The surface this nanobody covers on the toxin HicA, from Peptoniphilaceae, runs from the side of a helix across a strand to the neighbouring loops. Every structure and binding effect described here is predicted by computation rather than measured.

The target: MTKKDKLIKDFRSASAKNKSYKDLVKLAGYLDLKIQQGQGSRFKIFDAKNRKLLELHKKSEDQNFREYEIKYIREMLDKLGV

The starting binder: QVQLVESGGGMVQPGGSLRLSCAASGFTYKNLLDSWVRRAPGKGPEWVSYINLIKGTIDYADSVKGRFTISRDNAKNTLYLQMNSLKPEDTALYYCARFEVNDSLEFKEIWGQGTQVTVSS

A model of the two together, with the target as the first chain:
Amino acid sequence: MTKKDKLIKDFRSASAKNKSYKDLVKLAGYLDLKIQQGQGSRFKIFDAKNRKLLELHKKSEDQNFREYEIKYIREMLDKLGV
Amino acid sequence: QVQLVESGGGMVQPGGSLRLSCAASGFTYKNLLDSWVRRAPGKGPEWVSYINLIKGTIDYADSVKGRFTISRDNAKNTLYLQMNSLKPEDTALYYCARFEVNDSLEFKEIWGQGTQVTVSS
Repeated sequence: MTKKDKLIKDFRSASAKNKSYKDLVKLAGYLDLKIQQGQGSRFKIFDAKNRKLLELHKKSEDQNFREYEIKYIREMLDKLGV
Repeated sequence: QVQLVESGGGMVQPGGSLRLSCAASGFTYKNLLDSWVRRAPGKGPEWVSYINLIKGTIDYADSVKGRFTISRDNAKNTLYLQMNSLKPEDTALYYCARFEVNDSLEFKEIWGQGTQVTVSS
């Protein structure tokens, strides 16, 4: 199992509650995604073809994602087919 | 801050070729992904191609696959788009874009001003 595959699995499992912005940055790097900082603590994720996939708030880089944020991240993974 | 300057556009007949260049200058962070995007008259932006500089992966829009080739000259910090078998529907303003990150995980996407490509009889 690659590091990429493990991280995707983690976001889809109960381990997702232990994931933070730093982990999402790693995931984005594996999936050729672009992160754009928005106003305030907002950020957006686009694929390499400029399709917007996700918008969330970043609280702290070390803070774990809340359940609704994990749901949106999983929806992004579904759009990407992973 | 990096500046991107496109060149190499012009008028060409259908079936012709052009090579676009995107020269990067100035201070840069870690370059993650270079891309070409075009905007045809009266339309929104359309992604054309990208090259991931960390993994080396390359992809193309279906409409240009087999006709266009993206490449980089790292020594010159220059991105290229070789466009062959040009069609009237390739007429557009072509932009390069660079996606960068600094050590604080702050991301930036920089765009050039664009270079016009016109394909007509």

Numbering is sequential along each chain, with no antibody scheme, and residues belong to the binder unless marked as the target's. Initially, CDR2 meets target Y30, D32, A48 and K49, while CDR3 lies against target V25, K34 and I35. Each step alters the template, the best design so far.

## Step 1: position 105

Does L to E at position 105 make a tighter or a looser binder? Much looser, by prediction. In CDR3, L105 grazes target Y21, K22, Q37 and E61; with glutamate, no reliable binding arrangement emerges. A negative charge may be unwelcome near target E61.

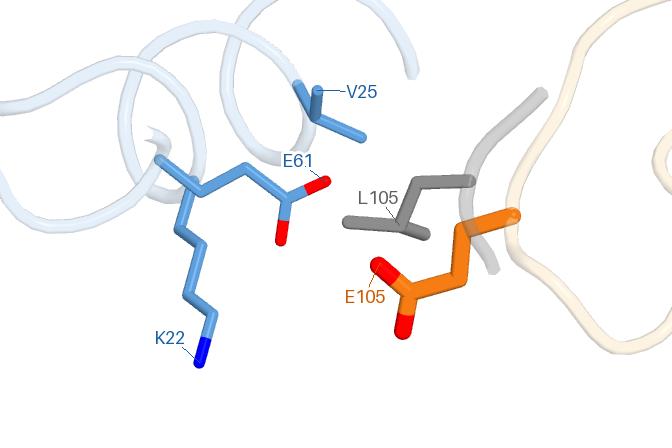
L to E at position 105 is overlaid on the template's pose, with the old side chain gray, the new one orange, and target K22, V25 and E61 blue. Each close-up shows one of several predicted models, with close polar atoms joined by dashes; the discussion ignores those that don't recur across predictions.

## Step 2: position 107

How does F to D at position 107 affect recognition of HicA? Predicted recognition suffers badly. The CDR3 phenylalanine rests on target V25 and I35, whereas the variant cannot be placed with confidence. Burying a charge against that nonpolar patch is probably costly.

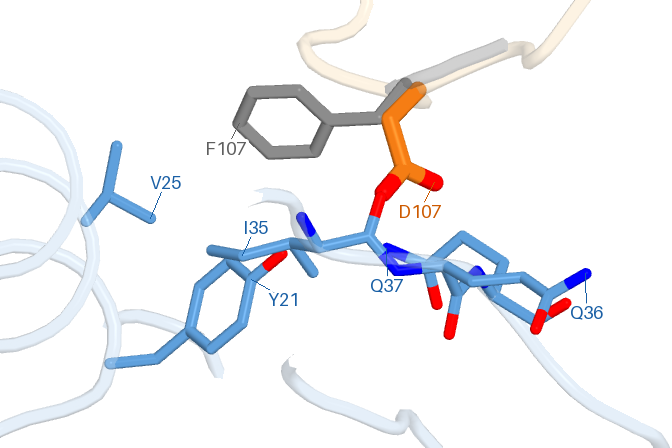
F to D at position 107 is overlaid on the template's pose near target V25, I35 and Q37.

## Step 3: position 107

Should F to L at position 107 be avoided? Yes, predicted binding drops. Leucine is nonpolar, like the ring it replaces against target V25 and I35, yet the complex becomes uncertain. Hydrophobicity alone seems insufficient here.

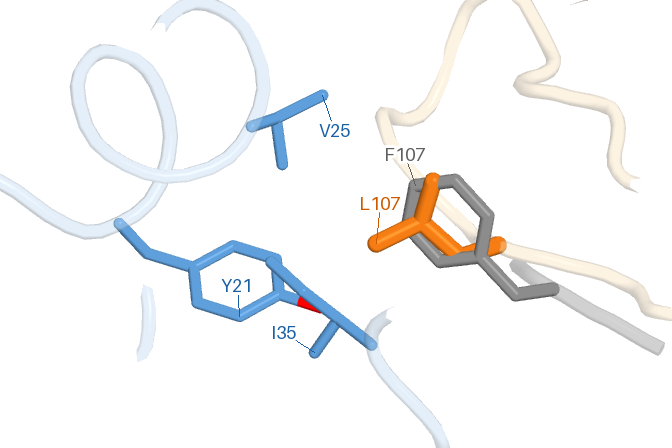
F to L at position 107 appears beside target Y21, V25 and I35.

## Step 4: position 52

What consequence does N to D at position 52 have? Modelled binding becomes much weaker. N52, in CDR2, hydrogen-bonds to target D32, and the variant finds no dependable fit. Aspartate lacks the amide's hydrogen-bond donor and probably repels the target's carboxylate.

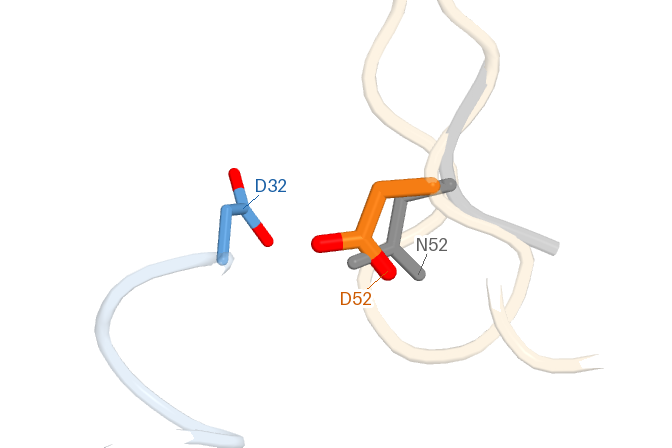
N to D at position 52 is overlaid on the template's pose near target D32.

## Step 5: position 99

Is binding tighter or looser with F to Y at position 99? Tighter, by prediction, and this becomes the template. The CDR3 ring still lies against target K34 and I35, and now hydrogen-bonds to the latter's backbone. The added hydroxyl plausibly anchors it without sacrificing packing. Elsewhere, K55 gains a hydrogen bond to the backbone of target G29 and settles against target Y30.

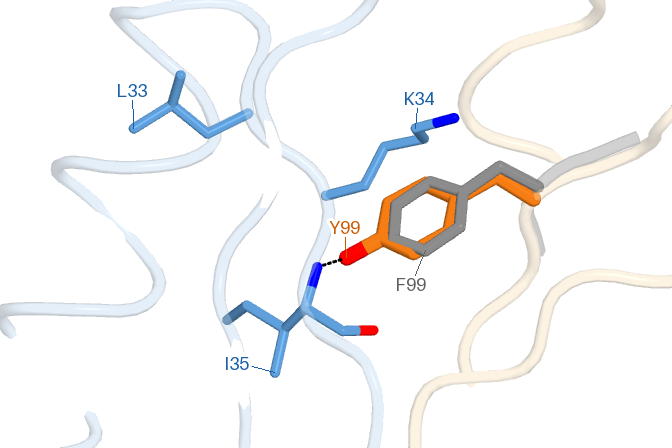
F to Y at position 99 appears beside target L33, K34 and I35.

## Step 6: position 33

What does L to V at position 33 do to recognition? It is predicted to suffer greatly. The binder's L33, in CDR1, only brushes target K34 and A48, yet the shorter valine leaves no convincing complex. Such light contacts do not explain the loss.

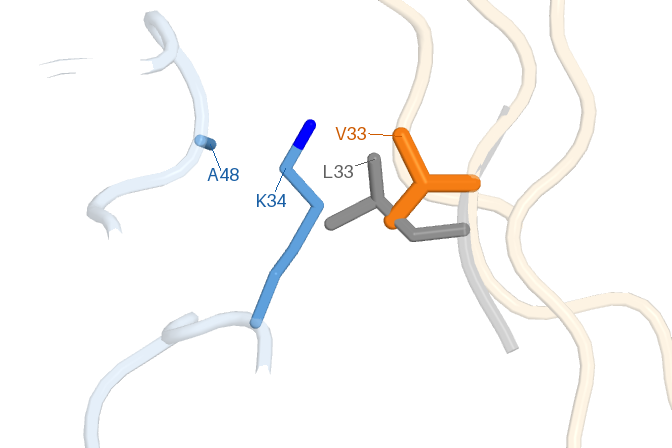
L to V at position 33 appears beside target K34 and A48.

## Step 7: positions 59 and 105

Should D to W at position 59 with L to V at position 105 be avoided? No, the pair greatly boosts predicted binding, and both enter the template.

In CDR2, D59's salt bridge to target K49 gives way to tryptophan packing; lysine's long hydrocarbon stem can suit an aromatic face. Position 105 trades its contact with target K22 for a hydrogen bond from its own backbone to target Q37. Framework W47 gains a bond to the backbone of target A48 and contact with target N50, while L33 meets target D32 and K55 loses its bond to target G29. Neither substitution can be credited alone.

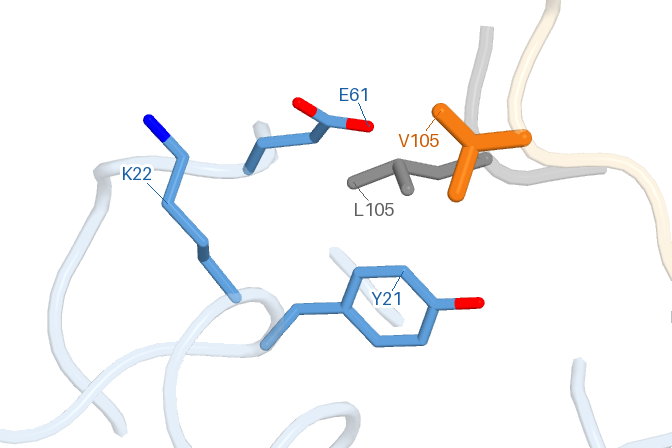
L to V at position 105 appears beside target Y21, K22 and E61.

## Step 8: positions 33 and 57

What follows from L to N at position 33 with T to V at position 57? Computed binding becomes much weaker. L33 now leans on target D32, which asparagine hardly reaches, and position 57 in CDR2 loses its faint contact with the same residue. N52 gains packing there, but E109 loses packing against target K34. Leucine's reach may matter, as step 6 also suggests, though the two substitutions cannot be separated.

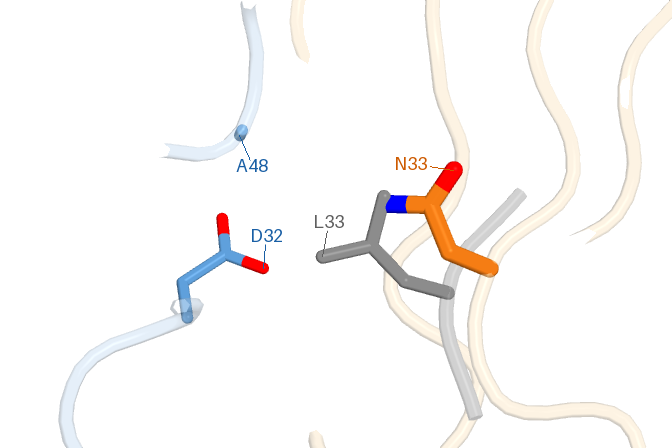
L to N at position 33 appears beside target D32 and A48.

## Step 9: position 55

Does K to T at position 55 tighten or loosen binding? It tightens predicted binding and is carried forward. This CDR2 residue gives up its hydrogen bond to the backbone of target Y30 but stays nestled against that residue. Meanwhile, L33 moves from target D32 to target K34 and A48. A compact side chain may pack at less cost than a flexible lysine.

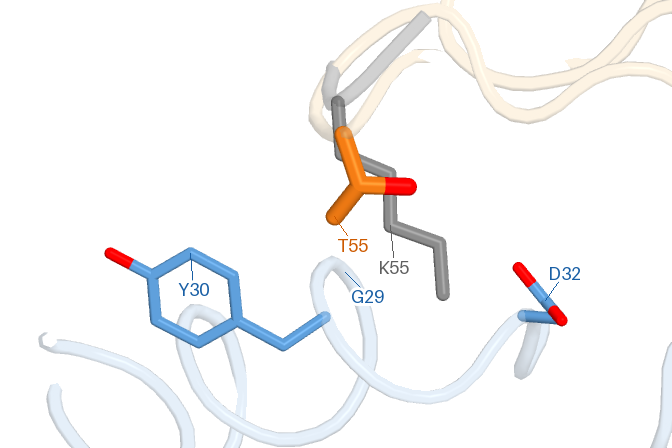
K to T at position 55 appears beside target G29, Y30 and D32.

## Step 10: position 52

How does N to D at position 52 affect recognition on this template? Again, predicted recognition suffers severely. N52 now hydrogen-bonds to both target D32 and the backbone of target G29, and aspartate leaves the binder without a credible placement. This site appears to need a donor.

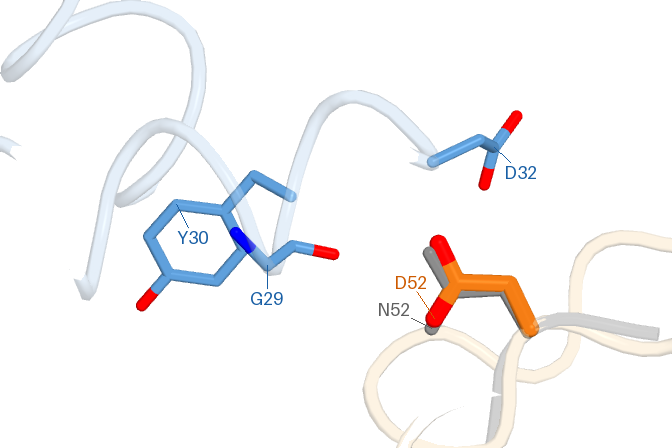
N to D at position 52 is overlaid on the template's pose near target G29, Y30 and D32.

## Step 11: positions 52 and 59

Should N to L at position 52 with W to E at position 59 be avoided? Yes, expected binding drops sharply, with no trustworthy complex. Leucine cannot reproduce the amide's bonds to target G29 and D32. Glutamate could in principle pair with target K49, but removes the ring lying against it. Either loss could be responsible.

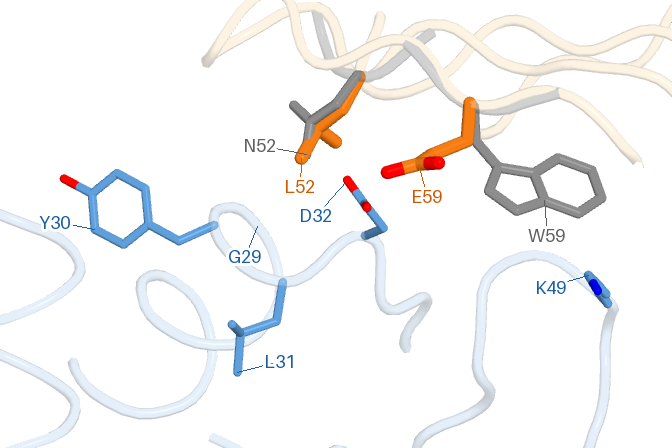
N to L at position 52 and W to E at position 59 are overlaid on the template's pose near target G29, D32 and K49.

## Step 12: positions 52 and 55

What consequence does N to S at position 52 with T to A at position 55 have? Predicted binding becomes far weaker, and the arrangement is unresolved. Serine may be too short to bridge target G29 and D32, while alanine offers target Y30 less surface than threonine does.

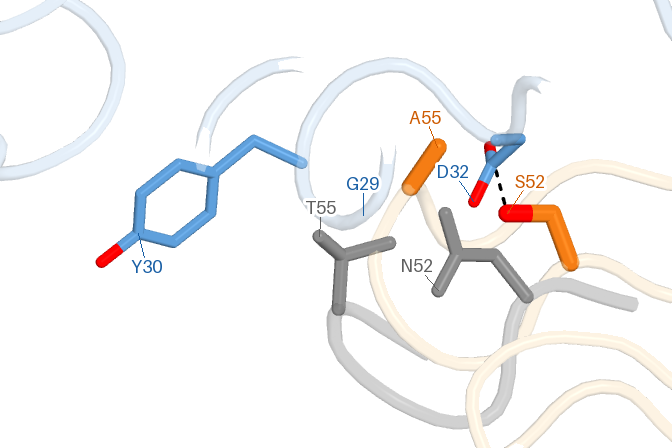
N to S at position 52 and T to A at position 55 appear beside target G29, Y30 and D32.

## Step 13: positions 54 and 107

Is the binder tighter or looser with I to V at position 54 and F to Y at position 107? Far looser in the model, and it sits differently. Position 54, in CDR2, loses its hold on target G29 and Y30. F107 covers target V25, I35 and Q37 and bonds to the last through its own backbone, whereas tyrosine merely skims target G81. Lost packing or a poorly accommodated hydroxyl could underlie the move.

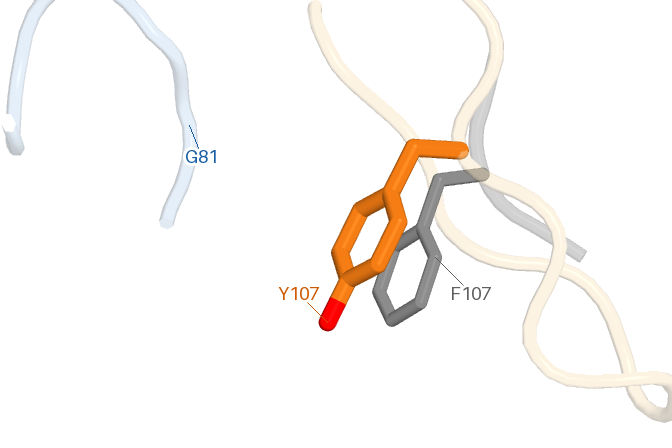
F to Y at position 107 appears near target G81, with the template overlaid on the new pose.

## Step 14: position 107

What does F to W at position 107 do to recognition? Predicted recognition suffers. Tryptophan still covers target V25, I35 and Q37, but the backbones at binder positions 105 and 107 lose their hydrogen bonds to target Q37. The larger ring may prop the loop away from the strand.

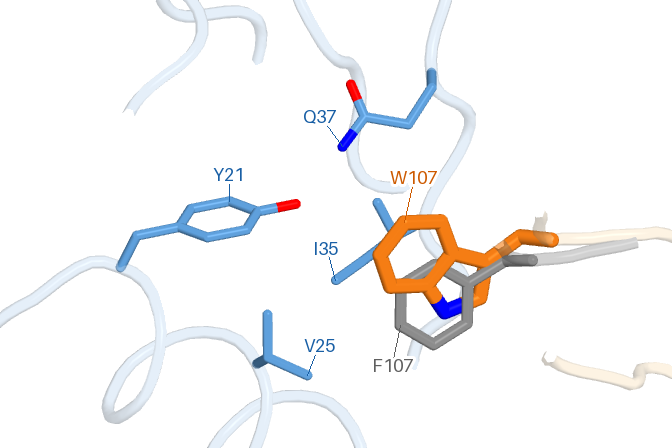
F to W at position 107 appears beside target Y21, V25, I35 and Q37.

## Step 15: positions 50 and 109

Should Y to R at position 50 with E to S at position 109 be avoided? Yes, computed binding falls steeply. In CDR2, arginine keeps tyrosine's contact with target A48 and replaces packing on target D32 with a salt bridge. In CDR3, however, serine forfeits E109's salt bridge to target K34 and hydrogen bond to target N50. The binder shifts, losing its backbone bonds to target Q37 and L33's contact with target A48. The new charge pair apparently cannot repay those losses.

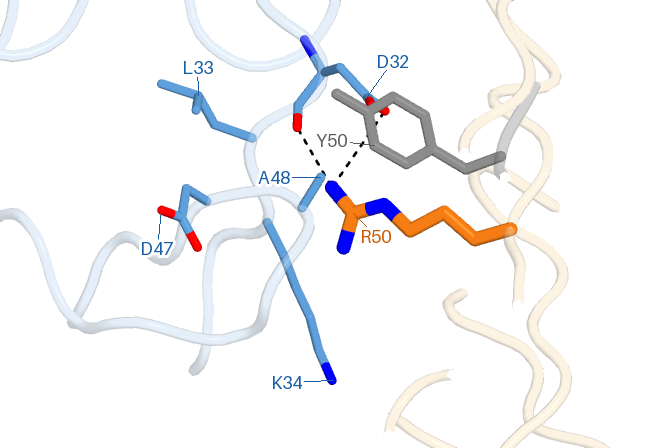
Y to R at position 50 appears beside target D32, K34 and A48.

## Step 16: positions 50 and 107

What follows from Y to H at position 50 with F to L at position 107? Modelled binding becomes much weaker. Histidine keeps target A48 but releases target D32; leucine keeps target I35 but releases target V25 and Q37. Although N52 gains packing against target D32, E109 loses its bond to target N50. The smaller side chains probably fit less snugly.

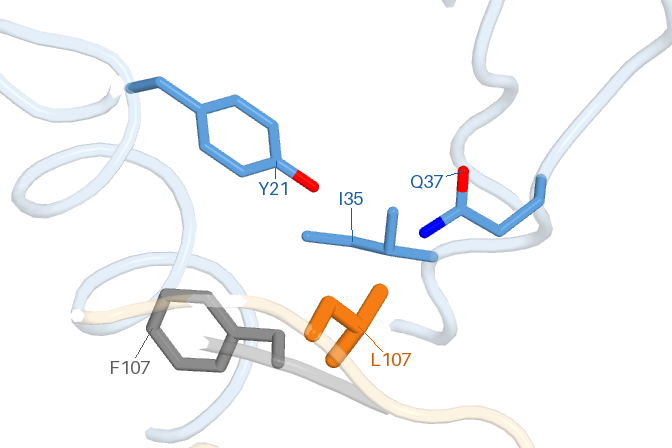
F to L at position 107 appears near target Y21, I35 and Q37, with the template overlaid on the new pose.

## Step 17: positions 55 and 106

Does T to W at position 55 with E to H at position 106 give tighter or looser binding? Much looser, by prediction, with no well-defined complex. T55 rests against target Y30, while E106 in CDR3 scarcely meets target Q37. Tryptophan may crowd the helix, though losing E106's charge could also matter.

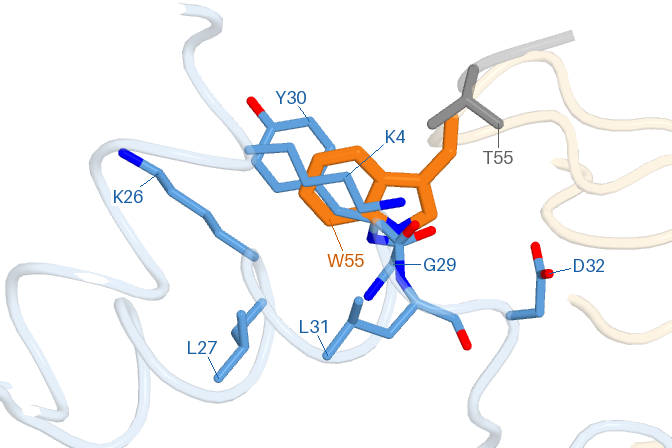
T to W at position 55 is overlaid on the template's pose near target G29, Y30 and D32.

## Step 18: position 107

How does F to G at position 107 affect recognition? Predicted recognition looks essentially the same, so the template keeps phenylalanine. Glycine only grazes target I35 and Q36, and the backbone bonds to target Q37 disappear. However, V101 now covers target V25, and V105 lies against target Y21 and bonds to it through its own backbone. Glycine's flexibility may let the loop rearrange and compensate.

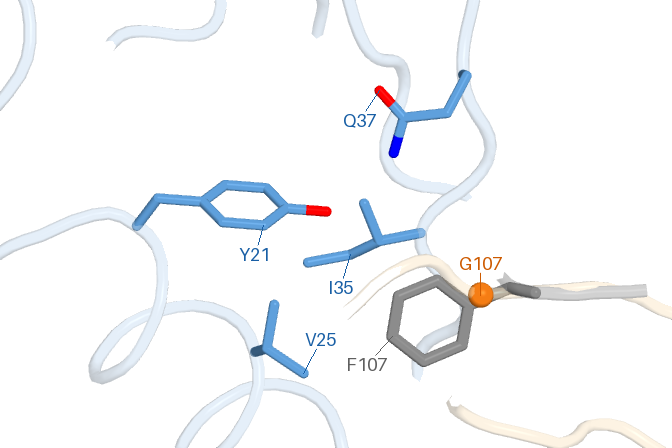
F to G at position 107 appears beside target Y21, V25, I35 and Q37.

## Step 19: positions 107 and 109

Should F to H at position 107 with E to R at position 109 be avoided? Yes, predicted binding drops heavily, and no placement is secure. Histidine brings polarity to the patch at target V25 and I35, while arginine reverses the charge that pairs with target K34. Both plausibly contribute.

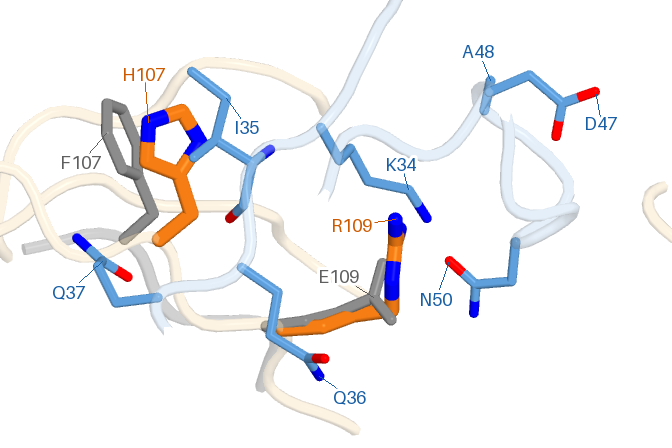
F to H at position 107 and E to R at position 109 are overlaid on the template's pose near target K34, I35, Q37 and N50.

## What the predictions favor

The best design comes from step 9 and is predicted to bind far better than the start. It carries K to T at position 55, D to W at position 59, F to Y at position 99 and L to V at position 105.

Its sequence: QVQLVESGGGMVQPGGSLRLSCAASGFTYKNLLDSWVRRAPGKGPEWVSYINLITGTIWYADSVKGRFTISRDNAKNTLYLQMNSLKPEDTALYYCARYEVNDSVEFKEIWGQGTQVTVSS

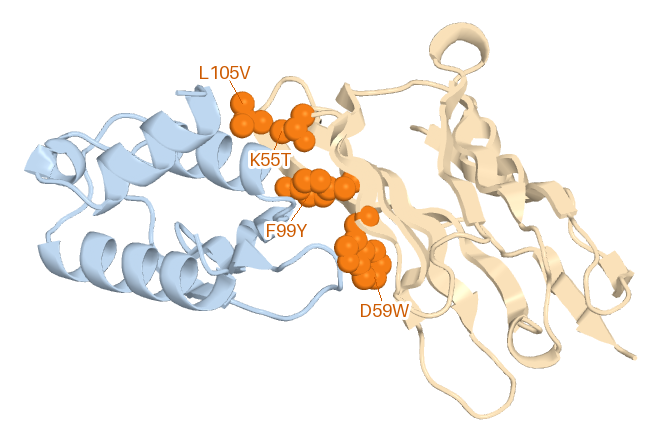
The final complex shows the target in pale blue, the binder in pale orange and the substituted side chains as orange spheres.

In CDR2, the predictions favor asparagine at 52, bonding to target G29 and D32. Around it, I54 and a compact T55 meet the helix, while aromatic Y50 and W59 cover the target's loops, supported by L33 and W47 from outside CDR2. In CDR3, they favor tyrosine at 99 to reach the backbone of target I35, an acidic residue at 109 facing target K34, and V105 and F107 with their backbones bonded to target Q37. Phenylalanine suits the patch at target V25 and I35; of the replacements tried, only glycine matches it, apparently through rearrangement.

The predictions argue against negative charge at 52, 105 or 107, a shorter side chain at 33, and leucine or tryptophan at 107. The preferences at 50, 54, 59 and 109, and for valine at 105, are less certain because they rest on paired substitutions.